User: The target is a putative beta-lactamase-inhibitor-like, PepSY-like domain-containing protein from Dysgonomonas.
Target sequence: MKRLLFLFLALSLVTGAFAGRWGRMTEIKANDLPQASKNIISKYFKGLSNVSFAGEWPDNYGVHLNGDYKLNFYKDGSLKEAEAKYKSLPMGILKELPREVHSYIESKYGKWSLKEVEVKRTRIEVELENGNLEAKLKFDRSGKLLKEKIDD
Starting antibody Fv: VH: EVQLVESGGGLVQPGGSLRLSCAASGFDIGGYSIHWVRQAPGKGLEWVASIRRKDSKTSYADSVKGRFTISADTSKNTAYLQMNSLRAEDTAVYYCARQWIYVTYGSEISAYIKYWGQGTLVTVSS VL: DIQMTQSPSSLSASVGDRVTITCRASQSISNRLAWYQQKPGKAPKLLIYSASKLESGVPSRFSGSRSGTDFTLTISSLQPEDFATYYCQQGLYGPPLTFGQGTKVEIK

This is the structural model for those sequences.
Amino acid sequence: MKRLLFLFLALSLVTGAFAGRWGRMTEIKANDLPQASKNIISKYFKGLSNVSFAGEWPDNYGVHLNGDYKLNFYKDGSLKEAEAKYKSLPMGILKELPREVHSYIESKYGKWSLKEVEVKRTRIEVELENGNLEAKLKFDRSGKLLKEKIDD
Amino acid sequence: EVQLVESGGGLVQPGGSLRLSCAASGFDIGGYSIHWVRQAPGKGLEWVASIRRKDSKTSYADSVKGRFTISADTSKNTAYLQMNSLRAEDTAVYYCARQWIYVTYGSEISAYIKYWGQGTLVTVSS
Amino acid sequence: DIQMTQSPSSLSASVGDRVTITCRASQSISNRLAWYQQKPGKAPKLLIYSASKLESGVPSRFSGSRSGTDFTLTISSLQPEDFATYYCQQGLYGPPLTFGQGTKVEIK
């Protein structure tokens, strides 16, 4: 699986498949990531040895981790997006967000699987799952809840 | 604005069939569980059937199992209740209802109903 | 299965009265209970969810409380528009949905 992921990305780079929204990508070593990004990976994802791929785009950094986690960082190294395919993201990653966001989610969704965190210019979006249930939450950048929807 | 509109009610003889429709507007029916709840004249509310969105799992009250079938067509934004082998005791106003899921502090999951249709009357009489 | 026993089945009251309706669950449901109001010829309307939380647009004269498996709906000062039938519903996720038998509030 990991070898196929590496080969797949290399093929995409050669064909220019990443030319659109992302522009040209340069593969980098995990140690070449911004310090803030390396700190996040070390703190929540057991260190840089779990990085299977790291790339630099003009406006961001992309990282794939063992366990099918995907991270994206702003140029300053701060978290932009985290996504889990199977196992939950470490709930602790919410400490990279306003305290109110982390507290709210821990109190109501602490036993749920954290699937996605996205930090946009004006909003923070979080997605959680519990069996067939899916929760989608939106907060402003100060941590105030704007929307909460639970689907089954 | 969210609306549910039932149709298809009417007078039918025992042993007959009817299909009720629940047309949704202001939201995508594929994002919510739908319930049918009925109310016999002068009586209380009785749950009849449910359909869950993601896996189309259906559930029925014992009184209607094997006779009623709930379904949904997301392309028409409509849920249905096919009622077969109707009996006098099926006489009721049938409501379509949209589930609302609420998660409490401590991660308890609950479900209620915020939106109801106006109801459609089914009369089963010889 | 969880049964919801609602009492009284009916009551007569005057405008301005304090009205109390009780619903008992046959086993623990935590705070997972809703109250609905239904007027003749109309669909039910959600008043209270999670035992004590008021739905948007519901007047503050309505309140809900819980003691163990006993749940109470209170109307602090009955208004003419409050003459209706009230139902509780156990709010556990997943079918079946279970309602109390209803309480009809009538003009004295």
Where does the antibody sit?

Model: It covers target helix residues S107 to Y109, nearby W112, the stretch from N130 to E134, and K149 to D152. The heavy chain (HC) makes most contacts, with help from light chain (LC) Y93. Numbering is sequential along each chain. All structures and binding effects here are computed, not measured.

User: Does HC S33K+R52K improve binding, or is it a liability?

Model: It's predicted to be a major liability. HC S33 hydrogen-bonds to target D152, which the lysine only grazes. HC K52 gains a salt bridge to D152 but loses the arginine's packing on target N132. New hydrogen bonds elsewhere apparently don't compensate, though neither mutation can be blamed individually.

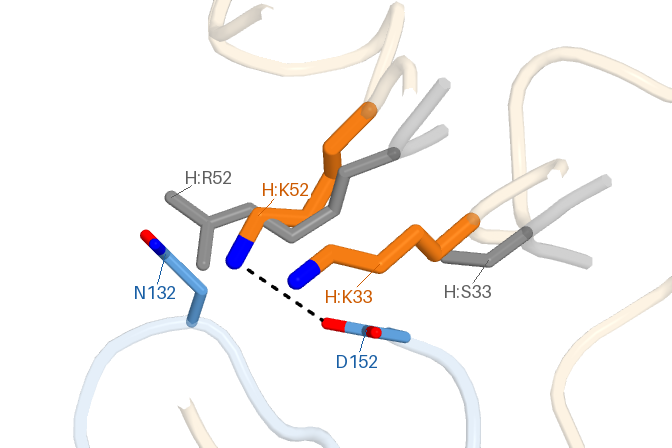
HC S33K+R52K beside target N132 and D152, with old side chains gray, new ones orange and target residues blue. Dashes in these pictures mark polar contacts in a single prediction; the text goes by what most predictions agree on, which may be fewer bonds.

User: Does HC G31N make a better or a worse binder?

Model: A much worse binder, by prediction. HC G31 only brushes target D151, and the variant has no reliably modelled binding position. That faint contact doesn't explain the loss.

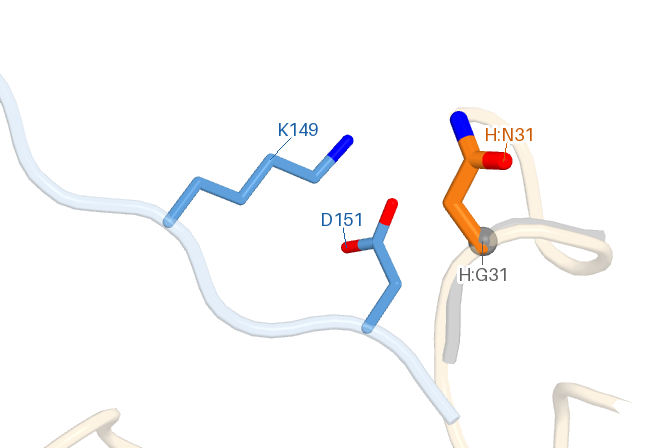
HC G31N overlaid on the starting pose, near target K149 and D151.

User: Would the HC Y105R + LC Y93H variant lose grip on the target?

Model: Yes, its predicted grip loosens sharply. HC Y105 rests against target S107 and K108, while LC Y93 packs against target L133 and hydrogen-bonds to N132 and D152. The variant can't be placed with confidence, and losing either tyrosine could be responsible.

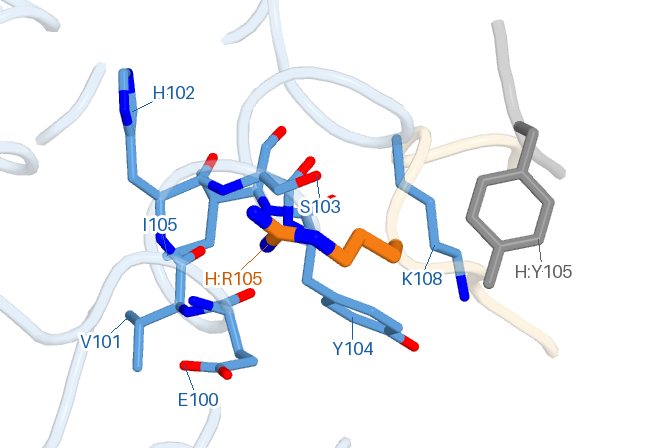
HC Y105R overlaid on the starting pose, near target Y104, I105 and K108.

User: Does HC S107Y reduce how well the binder holds on?

Model: Yes, the modelled hold is greatly reduced. This CDR-H3 serine hydrogen-bonds to the backbone of target K108 and G110. A rigid ring may fit poorly so near the backbone, but the variant's pose is too uncertain to tell.

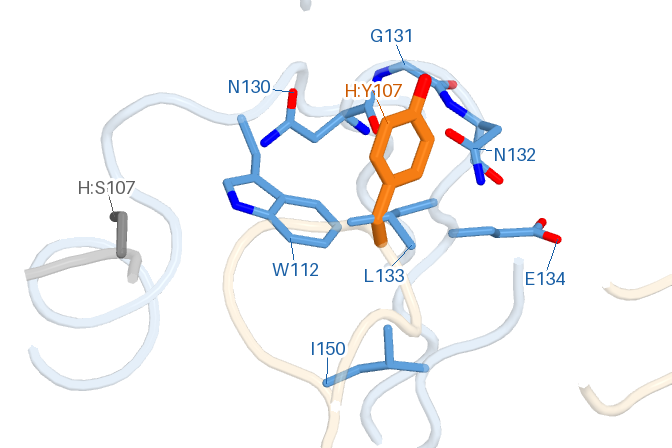
HC S107Y overlaid on the starting pose, with target W112, N130 and L133.

User: Does HC Y105N+I109Y weaken or strengthen the grip?

Model: Neither, the predicted grip is essentially unchanged, so the starting design remains the current lead. HC N105 trades packing on the helix for a hydrogen bond to target S107. HC Y109 keeps the isoleucine's contact with target L133 but not W112, while HC S107 gains hydrogen bonds to target K111 and W112. Gains and losses may cancel.

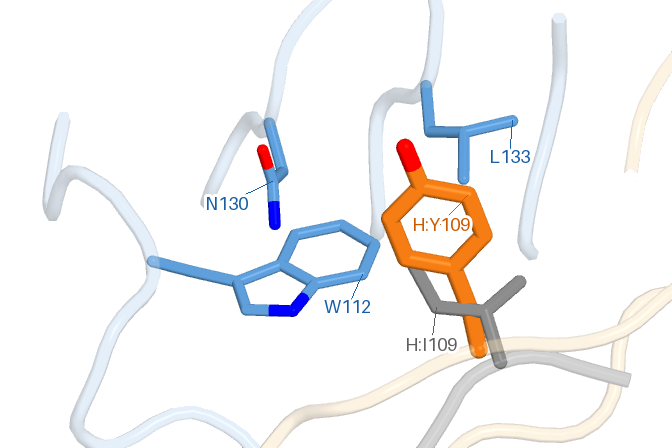
HC I109Y beside target W112, N130 and L133.

User: Tell me whether HC Y105H+S107F affects binding.

Model: It seems to: predicted binding weakens severely. The original pair packs against the target helix and hydrogen-bonds to the backbone at its end, whereas the variant yields no dependable pose. The resemblance to HC S107Y suggests trouble with a ring there, although the histidine may contribute.

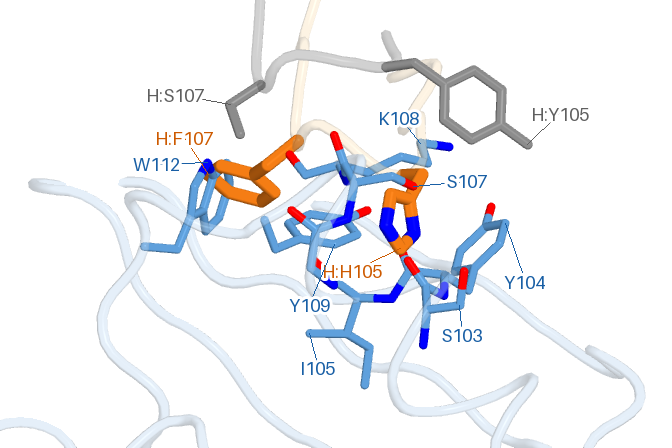
HC Y105H+S107F overlaid on the starting pose, near target S107, K108 and W112.

User: Is HC I101V an improvement or a liability?

Model: A large liability, as modelled. Like isoleucine, valine packs against target I150 and D152, and it adds L133. However, HC R52, HC K54 and LC Y93 each lose an interaction with target D152, while HC R53 picks up target E134 and D152. The shorter side chain seems to rearrange its neighbors unfavorably.

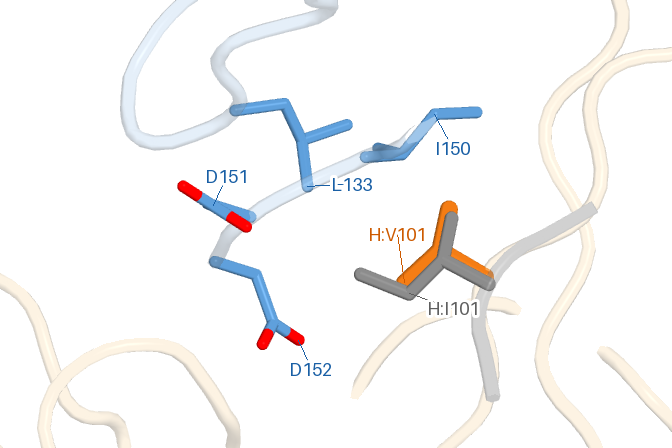
HC I101V among target L133, I150, D151 and D152.

User: Is the binder better or worse with HC S107I?

Model: Far worse, the prediction says. Isoleucine lacks the hydroxyl that bonds to the backbone of target K108 and G110, and no trustworthy pose emerges. Its branched, nonpolar side chain may crowd that polar spot.

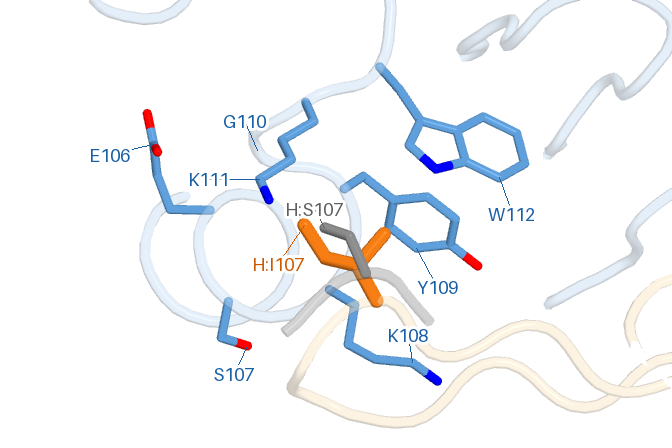
HC S107I overlaid on the starting pose, along target E106 to W112.

User: If HC V103K + LC Y93W were made, would it lose grip?

Model: Yes, its grip is expected to loosen drastically. HC V103 nestles among target K108, Y109, W112 and I150, a largely hydrophobic setting that probably disfavors a charge. Tryptophan also lacks the hydroxyl of LC Y93, which hydrogen-bonds to target N132 and D152. The variant's placement is unresolved, and either mutation could matter.

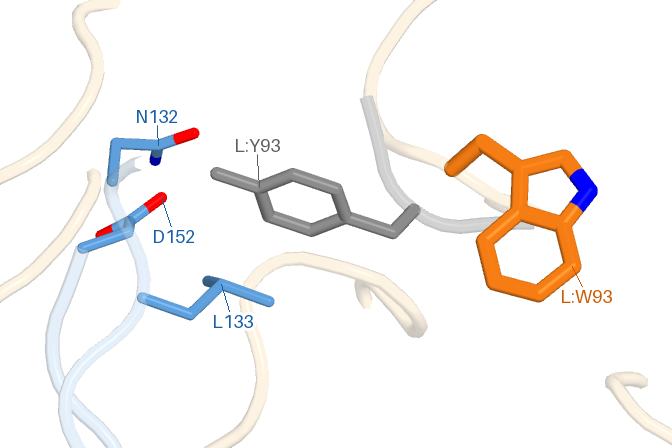
LC Y93W overlaid on the starting pose, beside target N132, L133 and D152.

User: Does HC I109L reduce the hold on the target?

Model: Yes, the computed hold is reduced. Isoleucine touches target W112 and L133, but leucine keeps only L133, and HC V103 also loses W112. Side-chain shape seems to matter here, since hydrophobicity hardly changes.

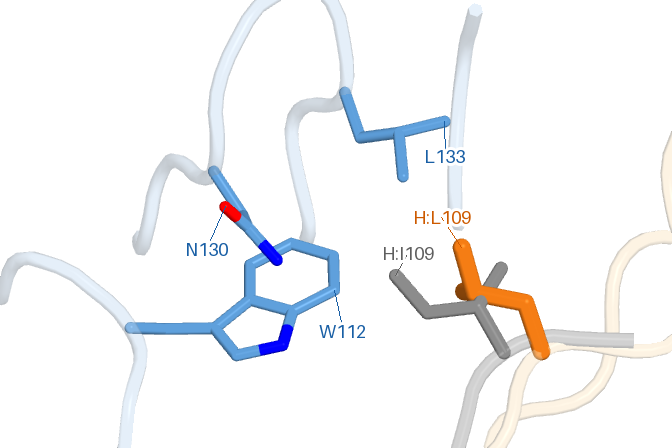
HC I109L next to target W112, N130 and L133.

User: Does HC Y105I+S107G weaken or strengthen the grip?

Model: It strengthens the predicted grip, and this variant becomes the current lead. HC I105 preserves the packing against target S107 and K108, while HC G107 gives up the serine's hydrogen bonds and only skims the helix. Elsewhere, HC S33 gains a backbone hydrogen bond to target D152, and HC V103 loses target W112. The serine's bonds are evidently dispensable here. Glycine may let the loop settle differently, but neither mutation can take sole credit.

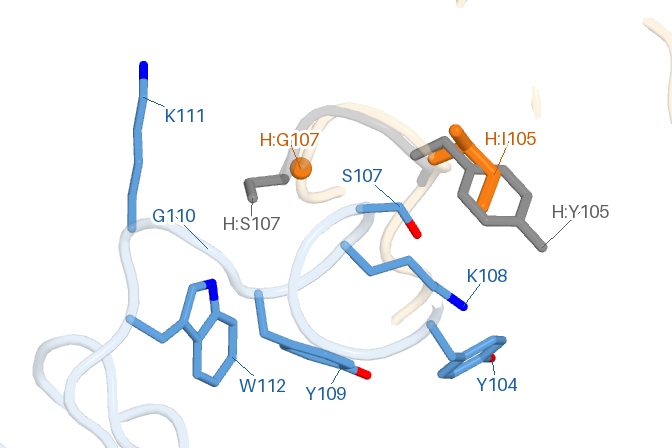
HC Y105I+S107G near target S107, K108, G110 and W112.

User: Tell me whether HC T104S+G107R changes binding.

Model: It doesn't appear to in the prediction, so the current lead stays. HC residue 104 remains at the fringe of the helix. HC R107 forms a salt bridge and hydrogen bond with target E106 and lies along K108, G110 and K111, close to K111's like charge. HC V103 regains target W112, but HC G106 loses its backbone bond to target S107. A long, flexible residue can fit, so size alone doesn't explain the earlier losses at HC 107.

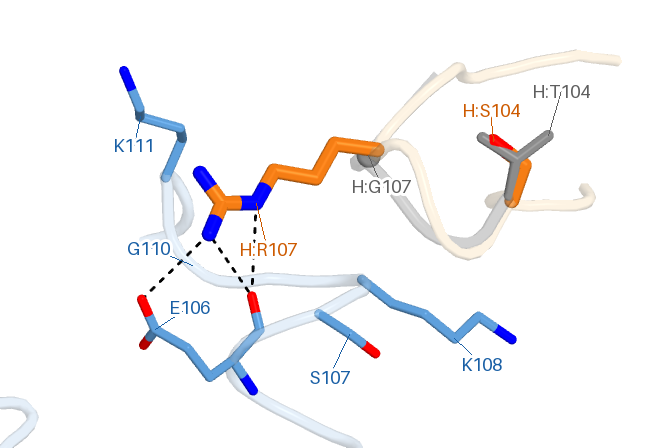
HC T104S+G107R beside target E106, K108 and K111.

User: Does HC Q99E improve binding, or is it a liability?

Model: It's a predicted liability. Glutamine hydrogen-bonds to target D152. Glutamate loses that bond and puts a negative charge beside the aspartate, which probably repels it.

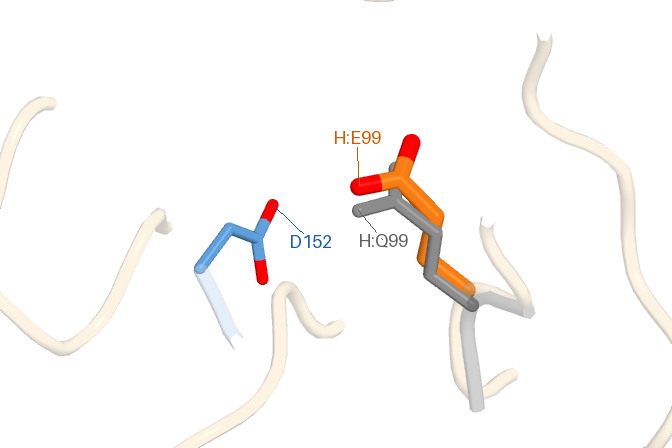
HC Q99E beside target D152.

User: Does HC T104S alone make a better or a worse binder?

Model: A better binder, as computed, and it becomes the current lead. Serine, like threonine, scarcely meets target S107 and K108, but neighboring HC V103 recovers its packing against target W112. Removing the methyl group may help indirectly, by easing the loop's fit. This also suggests that HC G107R offsets the benefit when they are paired.

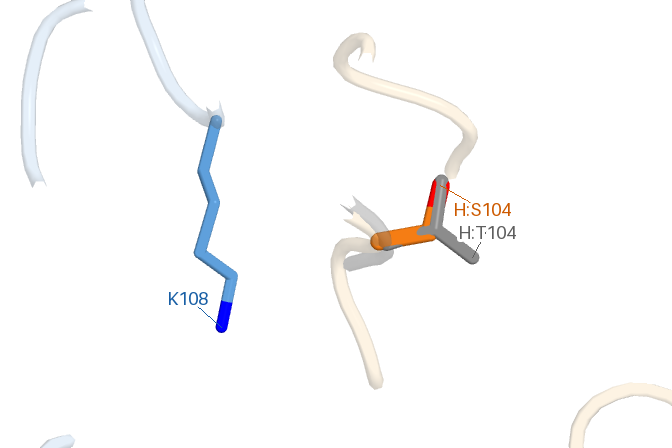
HC T104S near target K108.

User: Would the current lead lose grip with HC G31N?

Model: No, its predicted grip stays about the same, and the mutation isn't carried forward. Glycine lightly touches target D151 and D152, and asparagine adds only a glancing contact with K149. The same mutation is very costly in the starting design, so its effect seems to depend on the background, for reasons the contacts don't reveal.

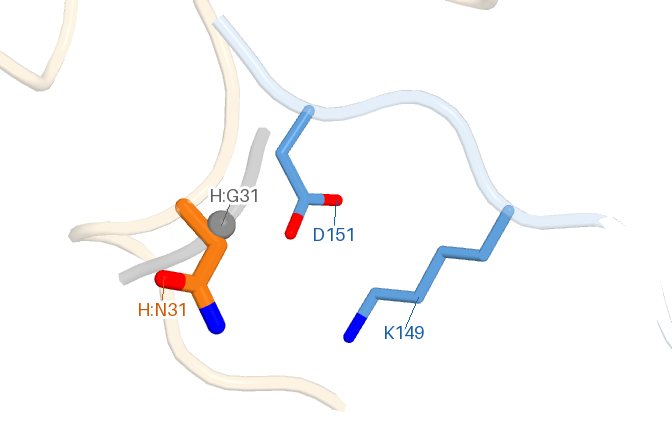
HC G31N near target K149 and D151.

User: Does HC V103G + LC L92G reduce the binder's hold?

Model: Yes, the predicted hold falls steeply. Glycine removes the side chain that sits against target K108, Y109, W112 and I150, and the variant has no convincing pose. LC L92 makes no consistent target contact, so the valine is the likelier cause, though LC G92 could unsettle its own loop.

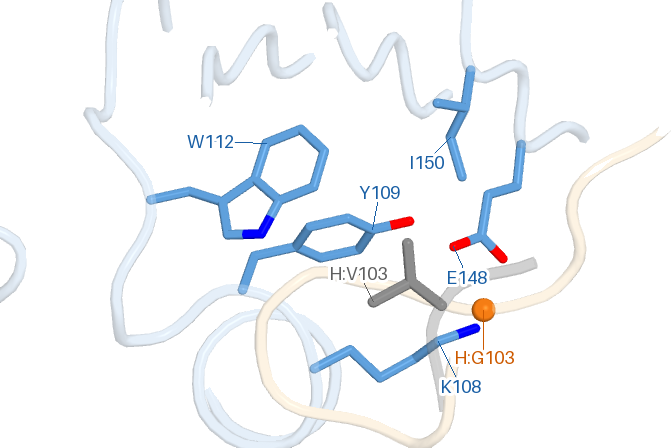
HC V103G overlaid on the current lead's pose, among target K108, Y109, W112 and I150.

User: Which design comes out best overall?

Model: HC T104S+Y105I+S107G, with the LC unchanged. It is predicted to bind better than the start, with a confidently modelled interface.
Final sequence: VH: EVQLVESGGGLVQPGGSLRLSCAASGFDIGGYSIHWVRQAPGKGLEWVASIRRKDSKTSYADSVKGRFTISADTSKNTAYLQMNSLRAEDTAVYYCARQWIYVSIGGEISAYIKYWGQGTLVTVSS VL: DIQMTQSPSSLSASVGDRVTITCRASQSISNRLAWYQQKPGKAPKLLIYSASKLESGVPSRFSGSRSGTDFTLTISSLQPEDFATYYCQQGLYGPPLTFGQGTKVEIK

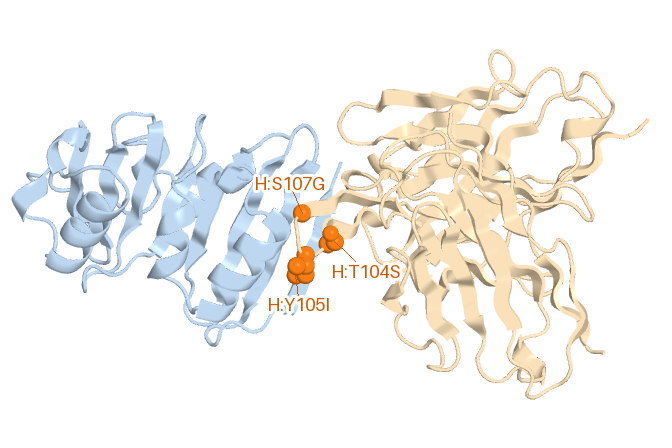
The whole final complex, with the target pale blue, the binder pale orange and HC T104S+Y105I+S107G as orange spheres.

User: What does this target want from a binder?

Model: The predictions favor hydrogen-bond donors around target D152, supplied by HC S33, HC Q99 and LC Y93, with HC R52 and HC I101 packed alongside. Nearby, HC K54 offers a positive charge to target E134, and HC Y32 rests on target K149.

They also favor closely fitting hydrophobic side chains: HC V103 against target Y109, W112 and I150, and HC I109 against target W112 and L133. Along the helix, the preferred combination has HC I105 for packing, HC G106 for a backbone hydrogen bond, and small residues at HC 104 and 107.

They argue against a negative charge beside target D152, aromatic or branched nonpolar residues at HC 107, and even the conservative swaps HC I101V and HC I109L. Replacing HC S33, HC R52, HC V103 or LC Y93 also looks risky, though that evidence comes only from paired mutations.